# Designing an antibody against a PemK/MazF toxin

How can an antibody grip a surface that mixes flexible positive charges, polar loops and scattered hydrophobic groups? This site on a type II toxin-antitoxin PemK/MazF family toxin from Mammaliicoccus offers lysines and hydroxyl groups alongside tyrosine, leucine and valine. A binder must cover the greasy parts while replacing the hydrogen bonds that polar groups lose when water leaves.

Target sequence: MDLVNTPRDLINKIVYASFPYFDLKTNKKGYKLRPVLIIGAEKDCFECDLTMLPISTVSNKVNLHPIYDVNIGLLECPSLHSIYKEICYVRTHKQSTVYSKDIVTSKKFDDLSITYQEKLEEIKFKVSEFNKTLF

Starting antibody Fv: VH: QVHLVQSGAEVKKPGASVKVSCKASGYTFTRADIHWVRQAPGQRLEWMGWIFPGTGETRYSQKFQDRVTITRDTSASTAYMELSSLRSEDTAVYYCALEFNEDGLLGLTIWGQGTMVTVSS VL: DIVMTQSPDSLAVSLGERATINCKSSQNIGESGSSLQNLAWYQQKPGQPPKLLFYWASQQASGVPDRFSGSGSGTDFTLTISSLQAEDVAVYYCHQGRNYPWTFGGGTKVEIK

Folding the sequences together gives this model.
């Protein structure tokens, strides 16, 4: 396990986050674990909201964004521990929030600033470009 | 389809070493952590460590850290566990097992058949 | 090390009846205080490797019959077989993955009465 002392220690890392869902067939709550890239933290201490980019295969290719979906699958980034699909995308136009209690801390993280620095810079650039279209 | 095939049973004397192989097939070898877990006769399972084949990074149980070495050969899609300075209490079945992280699945989903290691004088 | 304690050590249940297996951890194994519990259940038959039944305490692994269910949180966990079948005779182990080293329970042997 990587040492995490502050929420900012999670920035640039691919982590698993737990997303609750309600299964109408079983009438029960469940959880999905999804890889996300953490790009920001609300506060300097836990617990807090974290800003993240979702990571997805984008299985319905009509939804694939030609500019803002950045490939980080195993074909391009074979050393990532958290990614197991040959093709999948960081969705730089879909910034969202996850609460720090919903981050899995018992599994190894990937740190893009160490393993794929050029890919991280592309992601940062695309987030910055998308943000220019907001307000 | 996804398979782990381990090397055959071993009989060793105290103080010797053993190296067990675990050949993987049916998936991309770098996709899953490979764990080593042993089970002495009639006893509970005991976790020894893992390797991530993509980088060769390892994590060992503190109990075994001075005696265990986990390695892999990516061209052969094979992981190895070597246990040194064997004692009679190391007599056990040694398993390799896969941890996939696909779609939030956690746990050891695919196991090798086990390798019996007997340590006796 | 987190100690995993199972009860009972053995259990005899009539075909078609409910079997209940308990597992306690020596400390909270929830992720960051969430409802996500880092506990797995395995089934092991003689001469075979373990088979994963549940992960995250309650998430069913592929190919596991619906008569099996897992529940619990914090330190107390339960595996239930609602209607025991002959093929369910095995030893069942719980397992925590919250902290290294990963540790397993002592097992519960389930037999037909």
């Amino acid at each position: 396990m990587d040492l995490v002392n502050t929420p900012r220690d999670l920035i640039n890392k691919i982590v698993y986050a737990s997303f609750p869902y309600f299964d109408l067939k079983t009438n029960k709550k469940g959880y999905k674990l999804r890889p996300v890239l953490i790009i920001g933290a609300e506060k300097d201490c836990f617990e807090c909201d974290l800003t993240m980019l979702p990571i997805s295969t984008v299985s319905n290719k009509v939804n694939l964004h030609p500019i803002y979906d950045v490939n980080i699958g195993l074909l391009e980034c074979p050393s990532l521990h958290s990614i197991y699909k040959e093709i999948c995308y960081v969705r730089t136009h879909k910034q969202s929030t996850v609460y720090s209690k919903d981050i899995v801390t018992s599994k190894k993280f990937d740190d893009l600033s160490i393993t794929y620095q050029e890919k991280l810079e592309e992601i940062k650039f695309k987030v910055s470009e998308f943000n220019k279209t907001l307000f | 389809q996804v398979h782990l095939v381990q090397s055959g049973a071993e009989v060793k004397k105290p103080g010797a070493s053993v190296k067990v192989s675990c050949k993987a097939s049916g998936y991309t070898f770098t996709r899953a952590d490979i764990h080593w877990v042993r089970q002495a006769p009639g006893q509970r399972l005991e976790w020894m460590g893992w390797i991530f084949p993509g980088t060769g990074e390892t994590r060992y149980s503190q109990k075994f850290q001075d005696r265990v070495t986990i390695t892999r050969d990516t061209s052969a899609s094979t992981a190895y566990m070597e246990l040194s300075s064997l004692r009679s209490e190391d007599t056990a079945v040694y398993y390799c097992a896969l941890e996939f992280n696909e779609d939030g699945l956690l746990g050891l989903t695919i196991w090798g058949q086990g390798t019996m290691v007997t340590v006796s004088s | 090390d987190i100690v995993m304690t199972q009860s009972p050590d053995s259990l005899a249940v009539s075909l078609g009846e409910r079997a209940t297996i308990n597992c306690k951890s020596s400390q909270n194994i929830g992720e960051s205080g969430s409802s996500l519990q880092n506990l797995a259940w395995y089934q092991q038959k003689p001469g075979q490797p373990p088979k994963l039944l549940f992960y995250w305490a309650s998430q069913q692994a592929s190919g596991v019959p619906d008569r099996f269910s897992g529940s619990g949180s914090g330190t107390d966990f339960t595996l239930t077989i609602s209607s025991l079948q002959a093929e369910d005779v095995a030893v069942y182990y719980c397992h925590q993955g919250r902290n290294y080293p990963w540790t397993f329970g002592g097992g519960t042997k389930v037999e037909i009465k």

Every structure and every shift in binding described here comes from computation, and none has been checked by experiment. H: and L: mark the antibody's heavy and light chains, numbered sequentially along each; residues without a prefix belong to the toxin. Each mutant is built on and compared with the working design, the best one so far.

## Mutant 1

Q: What happens with alanine in place of L:Gly97, in CDR-L3?

A: Predicted binding is essentially unchanged, and the working design stays. Both residues only graze Ser106, so the added methyl finds little to do. Elsewhere, H:Asp33 loses its hydrogen bond to His81 without evident cost.

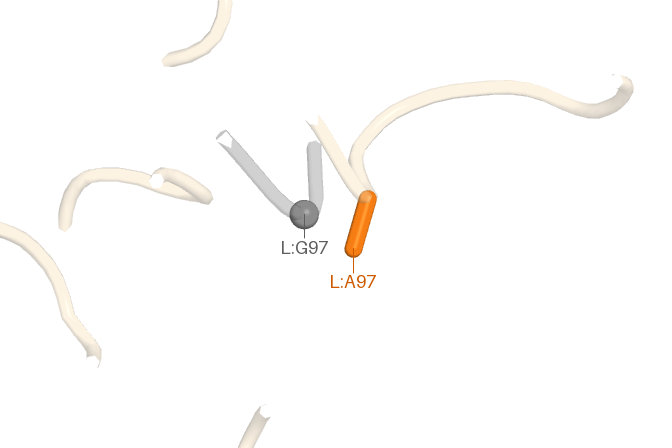
Alanine in place of L:Gly97, with the old side chain gray and the new orange; toxin residues, blue in these close-ups, are too distant to appear here. Only one of the repeated predictions is pictured each time, with dashes for its possible hydrogen bonds; some don't hold up in repeat predictions, and the text doesn't count them.

## Mutant 2

Q: How does the design fare with isoleucine in place of H:Leu106, glycine in place of L:Leu36 and aspartate in place of L:Gly97?

A: It is predicted to bind far worse and is discarded. The original leucines rest against Lys107 and Ser18, respectively, and the glycine skims Ser106. Lost packing could contribute, but the mutant has no reliable modelled placement, and no single mutation can be blamed.

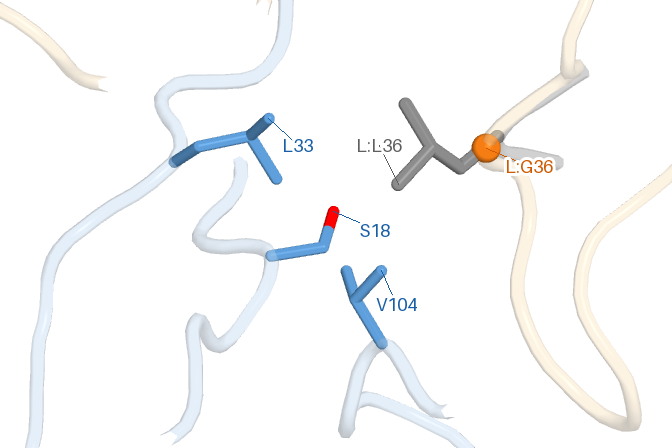
Glycine in place of L:Leu36, with Ser18, Leu33 and Val104.

## Mutant 3

Q: What does aspartate in place of H:Gly104, in CDR-H3, do?

A: The calculation disfavors it, so glycine stays. Glycine brushes Leu33, and aspartate adds only a glancing contact with Lys32. The carboxylate may give up water without earning a salt bridge, or the loop may need glycine's flexibility.

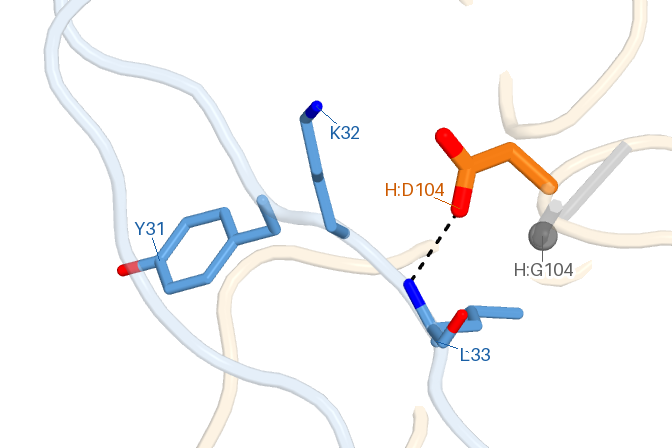
Aspartate in place of H:Gly104, with Tyr31, Lys32 and Leu33.

## Mutant 4

Q: What follows from asparagine in place of H:Asp33, threonine in place of L:Ser34 and aspartate in place of L:Asn38?

A: The combination is computed to be unfavorable and is dropped. In the working design, H:Asp33 hydrogen-bonds to His81, L:Asn38 does so to Ser106, and L:Ser34 lies at the fringe of Lys101. Two hydrogen-bonding partners change charge together, and without a dependable model their effects cannot be separated.

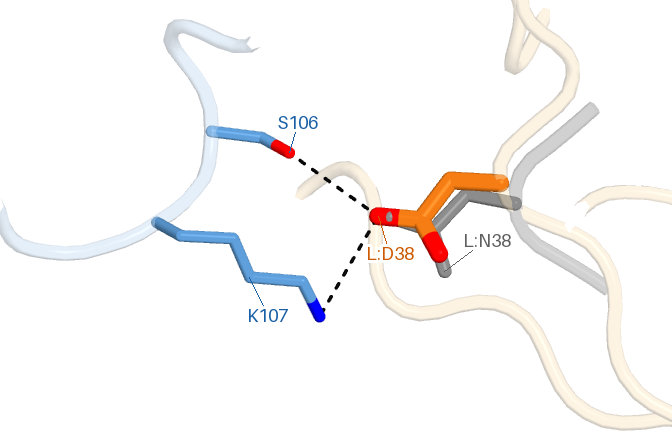
Aspartate in place of L:Asn38, with Ser106 and Lys107.

## Mutant 5

Q: What about glutamine in place of L:Asn38, in CDR-L1?

A: This mutant is strongly disfavored by the calculation, and asparagine is kept. Glutamine carries the same amide one carbon farther out, which may spoil the hydrogen bond to Ser106. The new complex cannot be modelled confidently, so this remains an inference, but similar chemistry need not mean a similar fit.

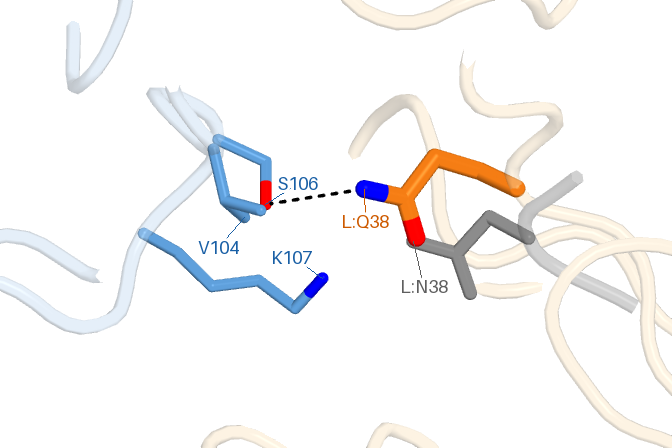
Glutamine in place of L:Asn38, with Val104, Ser106 and Lys107.

## Mutant 6

Q: What is the effect of alanine in place of H:Gly54, in CDR-H2?

A: It is predicted to bind better and becomes the working design. Glycine just reaches Ser79, while alanine lightly touches Pro78 too. The methyl may fill a little space or steady the loop, though such faint contacts are an incomplete explanation. Elsewhere, L:Ser35 loses its hydrogen bond to Tyr31.

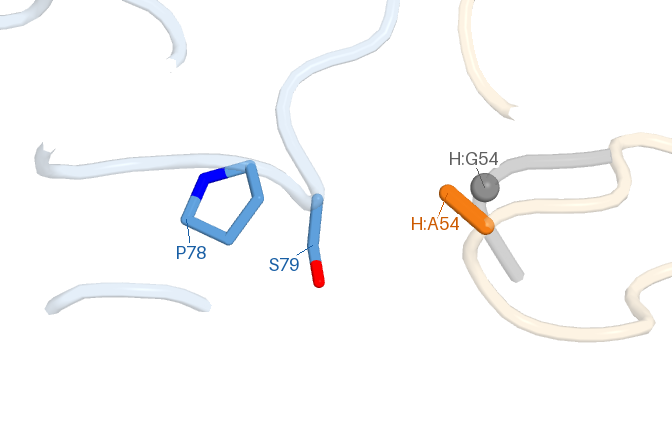
Alanine in place of H:Gly54, with Pro78 and Ser79.

## Mutant 7

Q: How does proline in place of H:Phe100, in CDR-H3, compare?

A: The calculation sees no real difference, so it is not adopted. Neither residue keeps contact with the toxin, which may explain why so drastic a swap is tolerated. Neighboring H:Asn101 gives up a hydrogen bond to Lys107.

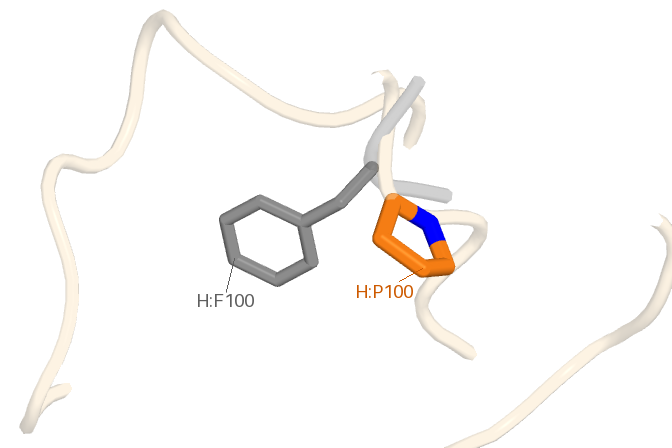
Proline in place of H:Phe100, with no toxin residue near enough to show.

## Mutant 8

Q: What results from isoleucine in place of L:Ser32, threonine in place of L:Ser35 and aspartate in place of L:Leu36?

A: This CDR-L1 trio is computed to be highly unfavorable and is set aside. Beforehand, L:Ser32 sits against Lys101, L:Ser35 has no lasting contact, and L:Leu36 packs against Ser18 and Leu33. A charge beside hydrophobic Leu33 could be costly, but no trustworthy structure emerges to single it out.

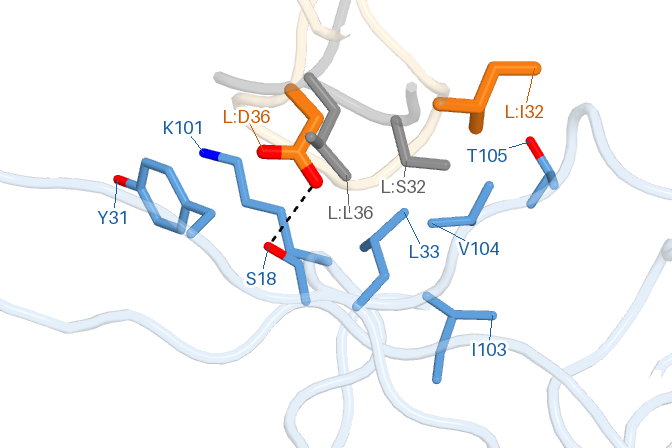
Aspartate in place of L:Leu36 and isoleucine in place of L:Ser32, with toxin residues including Ser18, Leu33 and Lys101.

## Mutant 9

Q: What happens with lysine in place of H:Arg31, asparagine in place of L:Ser32 and serine in place of L:Asn99?

A: The calculation favors this set, and all three mutations enter the working design. L:Asn32 trades serine's packing against Lys101 for hydrogen bonds to Thr105 and the Ile103 backbone, a good use of an amide. H:Lys31 lies against Leu74 and Tyr84 as arginine does, and neither residue at L:99 holds a contact. H:Glu57 also gains a hydrogen bond to His81. The new bonds plausibly help, but the credit belongs to the group.

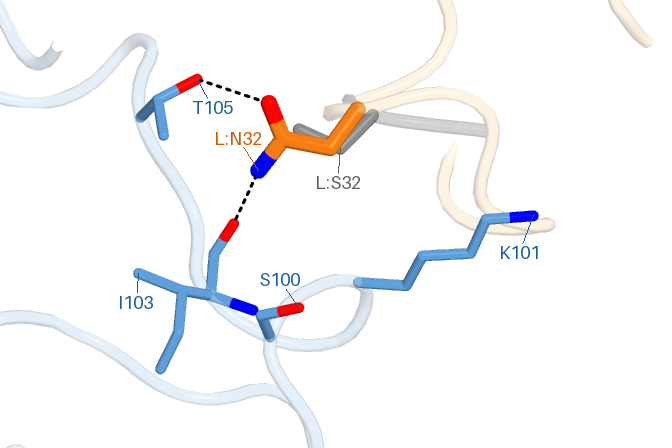
Asparagine in place of L:Ser32, with Ser100, Lys101, Ile103 and Thr105.

## Mutant 10

Q: What does threonine in place of L:Gln59, in CDR-L2, do?

A: The result is computed to be neutral, and glutamine remains. It grazes Gly30 and Tyr31, whereas the shorter threonine makes no steady contact. This edge of the interface apparently contributes little.

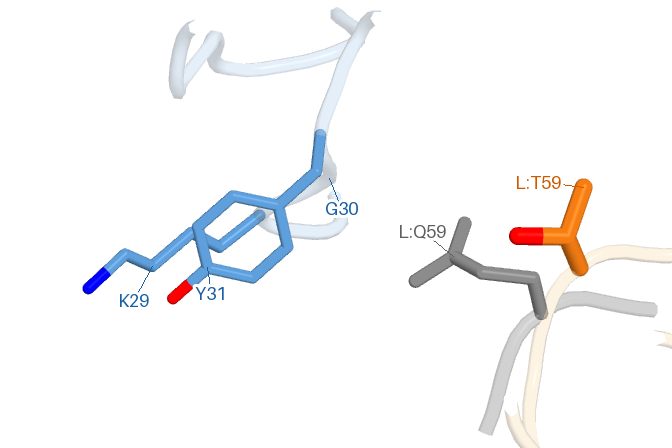
Threonine in place of L:Gln59, with Lys29, Gly30 and Tyr31.

## Mutant 11

Q: How does the design respond to arginine in place of H:Asp33, valine in place of H:Phe52, tyrosine in place of L:Leu36 and glycine in place of L:Arg98?

A: Predicted binding is much worse, and none is kept. In the working design, H:Asp33 forms a salt bridge with Lys108, and H:Phe52 covers Ser79, Leu80 and His81. L:Leu36 meets Ser18 and Tyr31, while L:Arg98 skims Thr105 and Ser106. Charge reversal, lost aromatic surface or crowding could each hurt; the mutant's placement is too uncertain to say which.

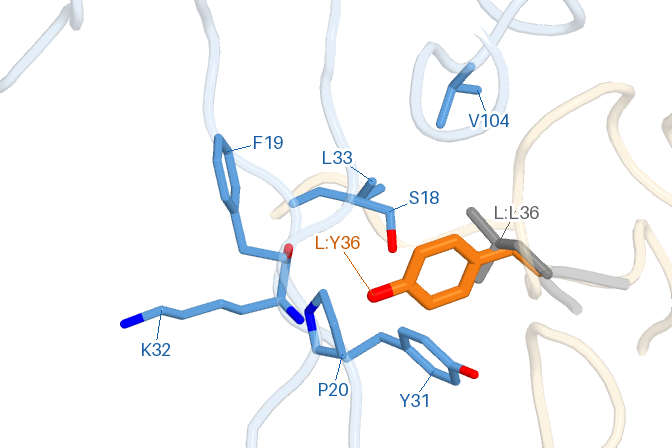
Tyrosine in place of L:Leu36, overlaid on the working design's pose, with toxin residues including Ser18, Tyr31 and Leu33.

## Mutant 12

Q: What follows from glycine in place of H:Ala32, proline in place of H:Phe100, phenylalanine in place of H:Gly107 and arginine in place of L:Gln60?

A: Together they are computed to be favorable, and all four join the working design. None of the new residues steadily touches the toxin, and of the old ones only H:Ala32 grazes Tyr84. Elsewhere, hydrogen bonds form from H:Asp33 to His81 and from H:Asp103 to Tyr84. H:Leu106 settles against Tyr16, while H:Glu57 releases its bond to His81.

The benefit seems indirect, perhaps through loop shape. Proline alone makes no predicted difference in mutant 7, so the other mutations or the combination probably matter.

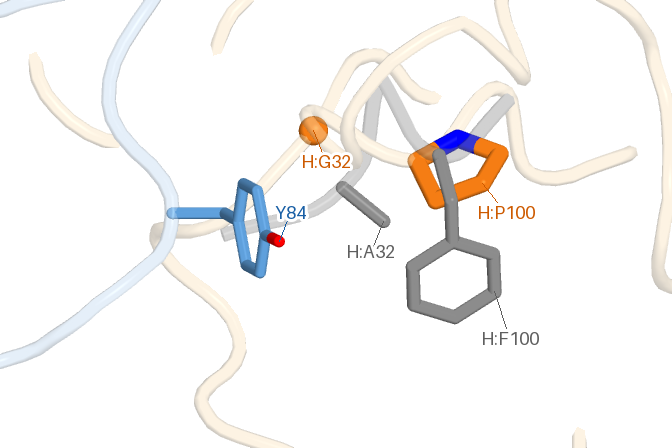
Glycine in place of H:Ala32 and proline in place of H:Phe100, with Tyr84.

## Mutant 13

Q: What comes of serine in place of H:Asp103, isoleucine in place of L:Ser34, phenylalanine in place of L:Trp56 and alanine in place of L:Gly97?

A: The calculation heavily disfavors the set, and it is rejected. Serine loses aspartate's salt bridge to Arg34 and its hydrogen bond and packing with Tyr84. Phenylalanine keeps Leu33 but loses tryptophan's contact with Val104, and L:Ala97 only brushes Ser106. H:Asp33 loses its bond to His81, and H:Leu106 loses Tyr16 and a backbone bond to Lys107.

There are gains too: L:Ile34 packs against Ser18 and Asp102 and bonds backbone to backbone with Lys101, while H:Glu57 and H:Leu105 bond to His81 and Lys107, respectively. The losses apparently outweigh these, though their shares are unknown.

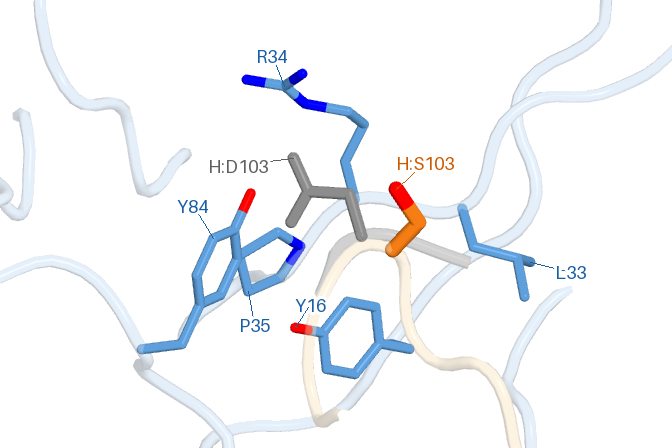
Serine in place of H:Asp103, with toxin residues including Tyr16, Arg34 and Tyr84.

## Mutant 14

Q: What about glutamate in place of H:Asp103, in CDR-H3?

A: It is predicted to bind about equally well, so aspartate stays. Glutamate loses the Arg34 salt bridge and Tyr84 hydrogen bond, merely skimming Tyr16, Leu33 and Tyr84. The contacts do not explain this tolerance. Retained negative charge may suffice, or other mutations may account for the decline in mutant 13.

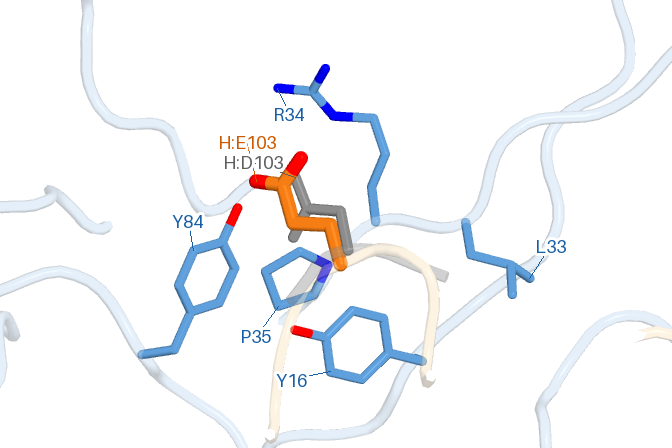
Glutamate in place of H:Asp103, with toxin residues including Tyr16, Arg34 and Tyr84.

## Mutant 15

Q: What is the effect of glutamate in place of H:Lys31, in CDR-H1?

A: The calculation disfavors it, and lysine is retained. Glutamate still packs against Tyr84 but loses Leu74 and the hydrogen bond to the Tyr84 backbone. H:Leu106 also loses Tyr16 and its Lys107 backbone bond, and L:Arg98 its packing with Ser106, while H:Trp50 gains His81 and H:Asn101 gains Tyr84. Since arginine and lysine both reach Leu74, a long, positive side chain seems to suit this position.

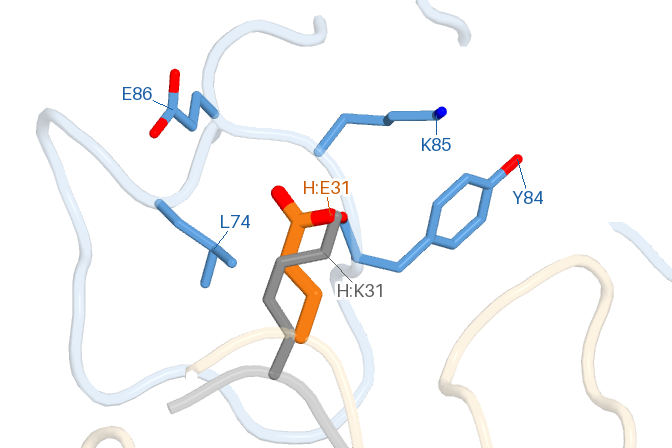
Glutamate in place of H:Lys31, with Leu74, Tyr84, Lys85 and Glu86.

## What this target wants

The best design is mutant 12, which also carries the mutations of mutants 6 and 9. It is predicted to bind far better than the start, and its interface is modelled with moderate confidence.

Final sequence: VH: QVHLVQSGAEVKKPGASVKVSCKASGYTFTKGDIHWVRQAPGQRLEWMGWIFPATGETRYSQKFQDRVTITRDTSASTAYMELSSLRSEDTAVYYCALEPNEDGLLFLTIWGQGTMVTVSS VL: DIVMTQSPDSLAVSLGERATINCKSSQNIGENGSSLQNLAWYQQKPGQPPKLLFYWASQRASGVPDRFSGSGSGTDFTLTISSLQAEDVAVYYCHQGRSYPWTFGGGTKVEIK

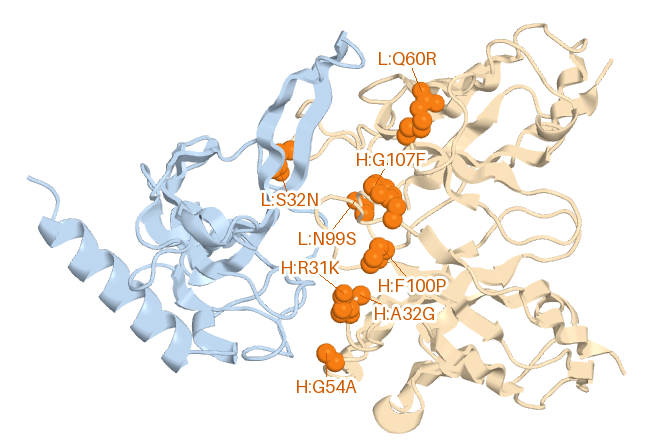
The final complex, with the toxin pale blue, the antibody pale orange and side chains that differ from the start as orange spheres.

On the heavy chain, the predictions favor a long, basic residue at H:31 against Leu74 and Tyr84, and alanine at H:54 beside Pro78. The best model also places aromatic H:Phe52 across Ser79 to His81 and H:Leu106 against Tyr16 and Lys107. Its acids meet polar or basic partners: H:Asp33 with His81, H:Glu99 with Lys107 and H:Asp103 with Arg34, although glutamate is tolerated at H:103.

On the light chain, the favored design uses L:Glu31, L:Asn32 and L:Asn38 to hydrogen-bond along Ile103 to Ser106. Hydrophobic L:Leu36 and L:Trp56 cover Tyr31, Leu33 and Val104 between them.

The calculations argue against lengthening L:Asn38 to glutamine, putting aspartate at H:104 or putting glutamate at H:31. They also advise caution at H:Asp33 and L:Leu36, although those change only within disfavored combinations.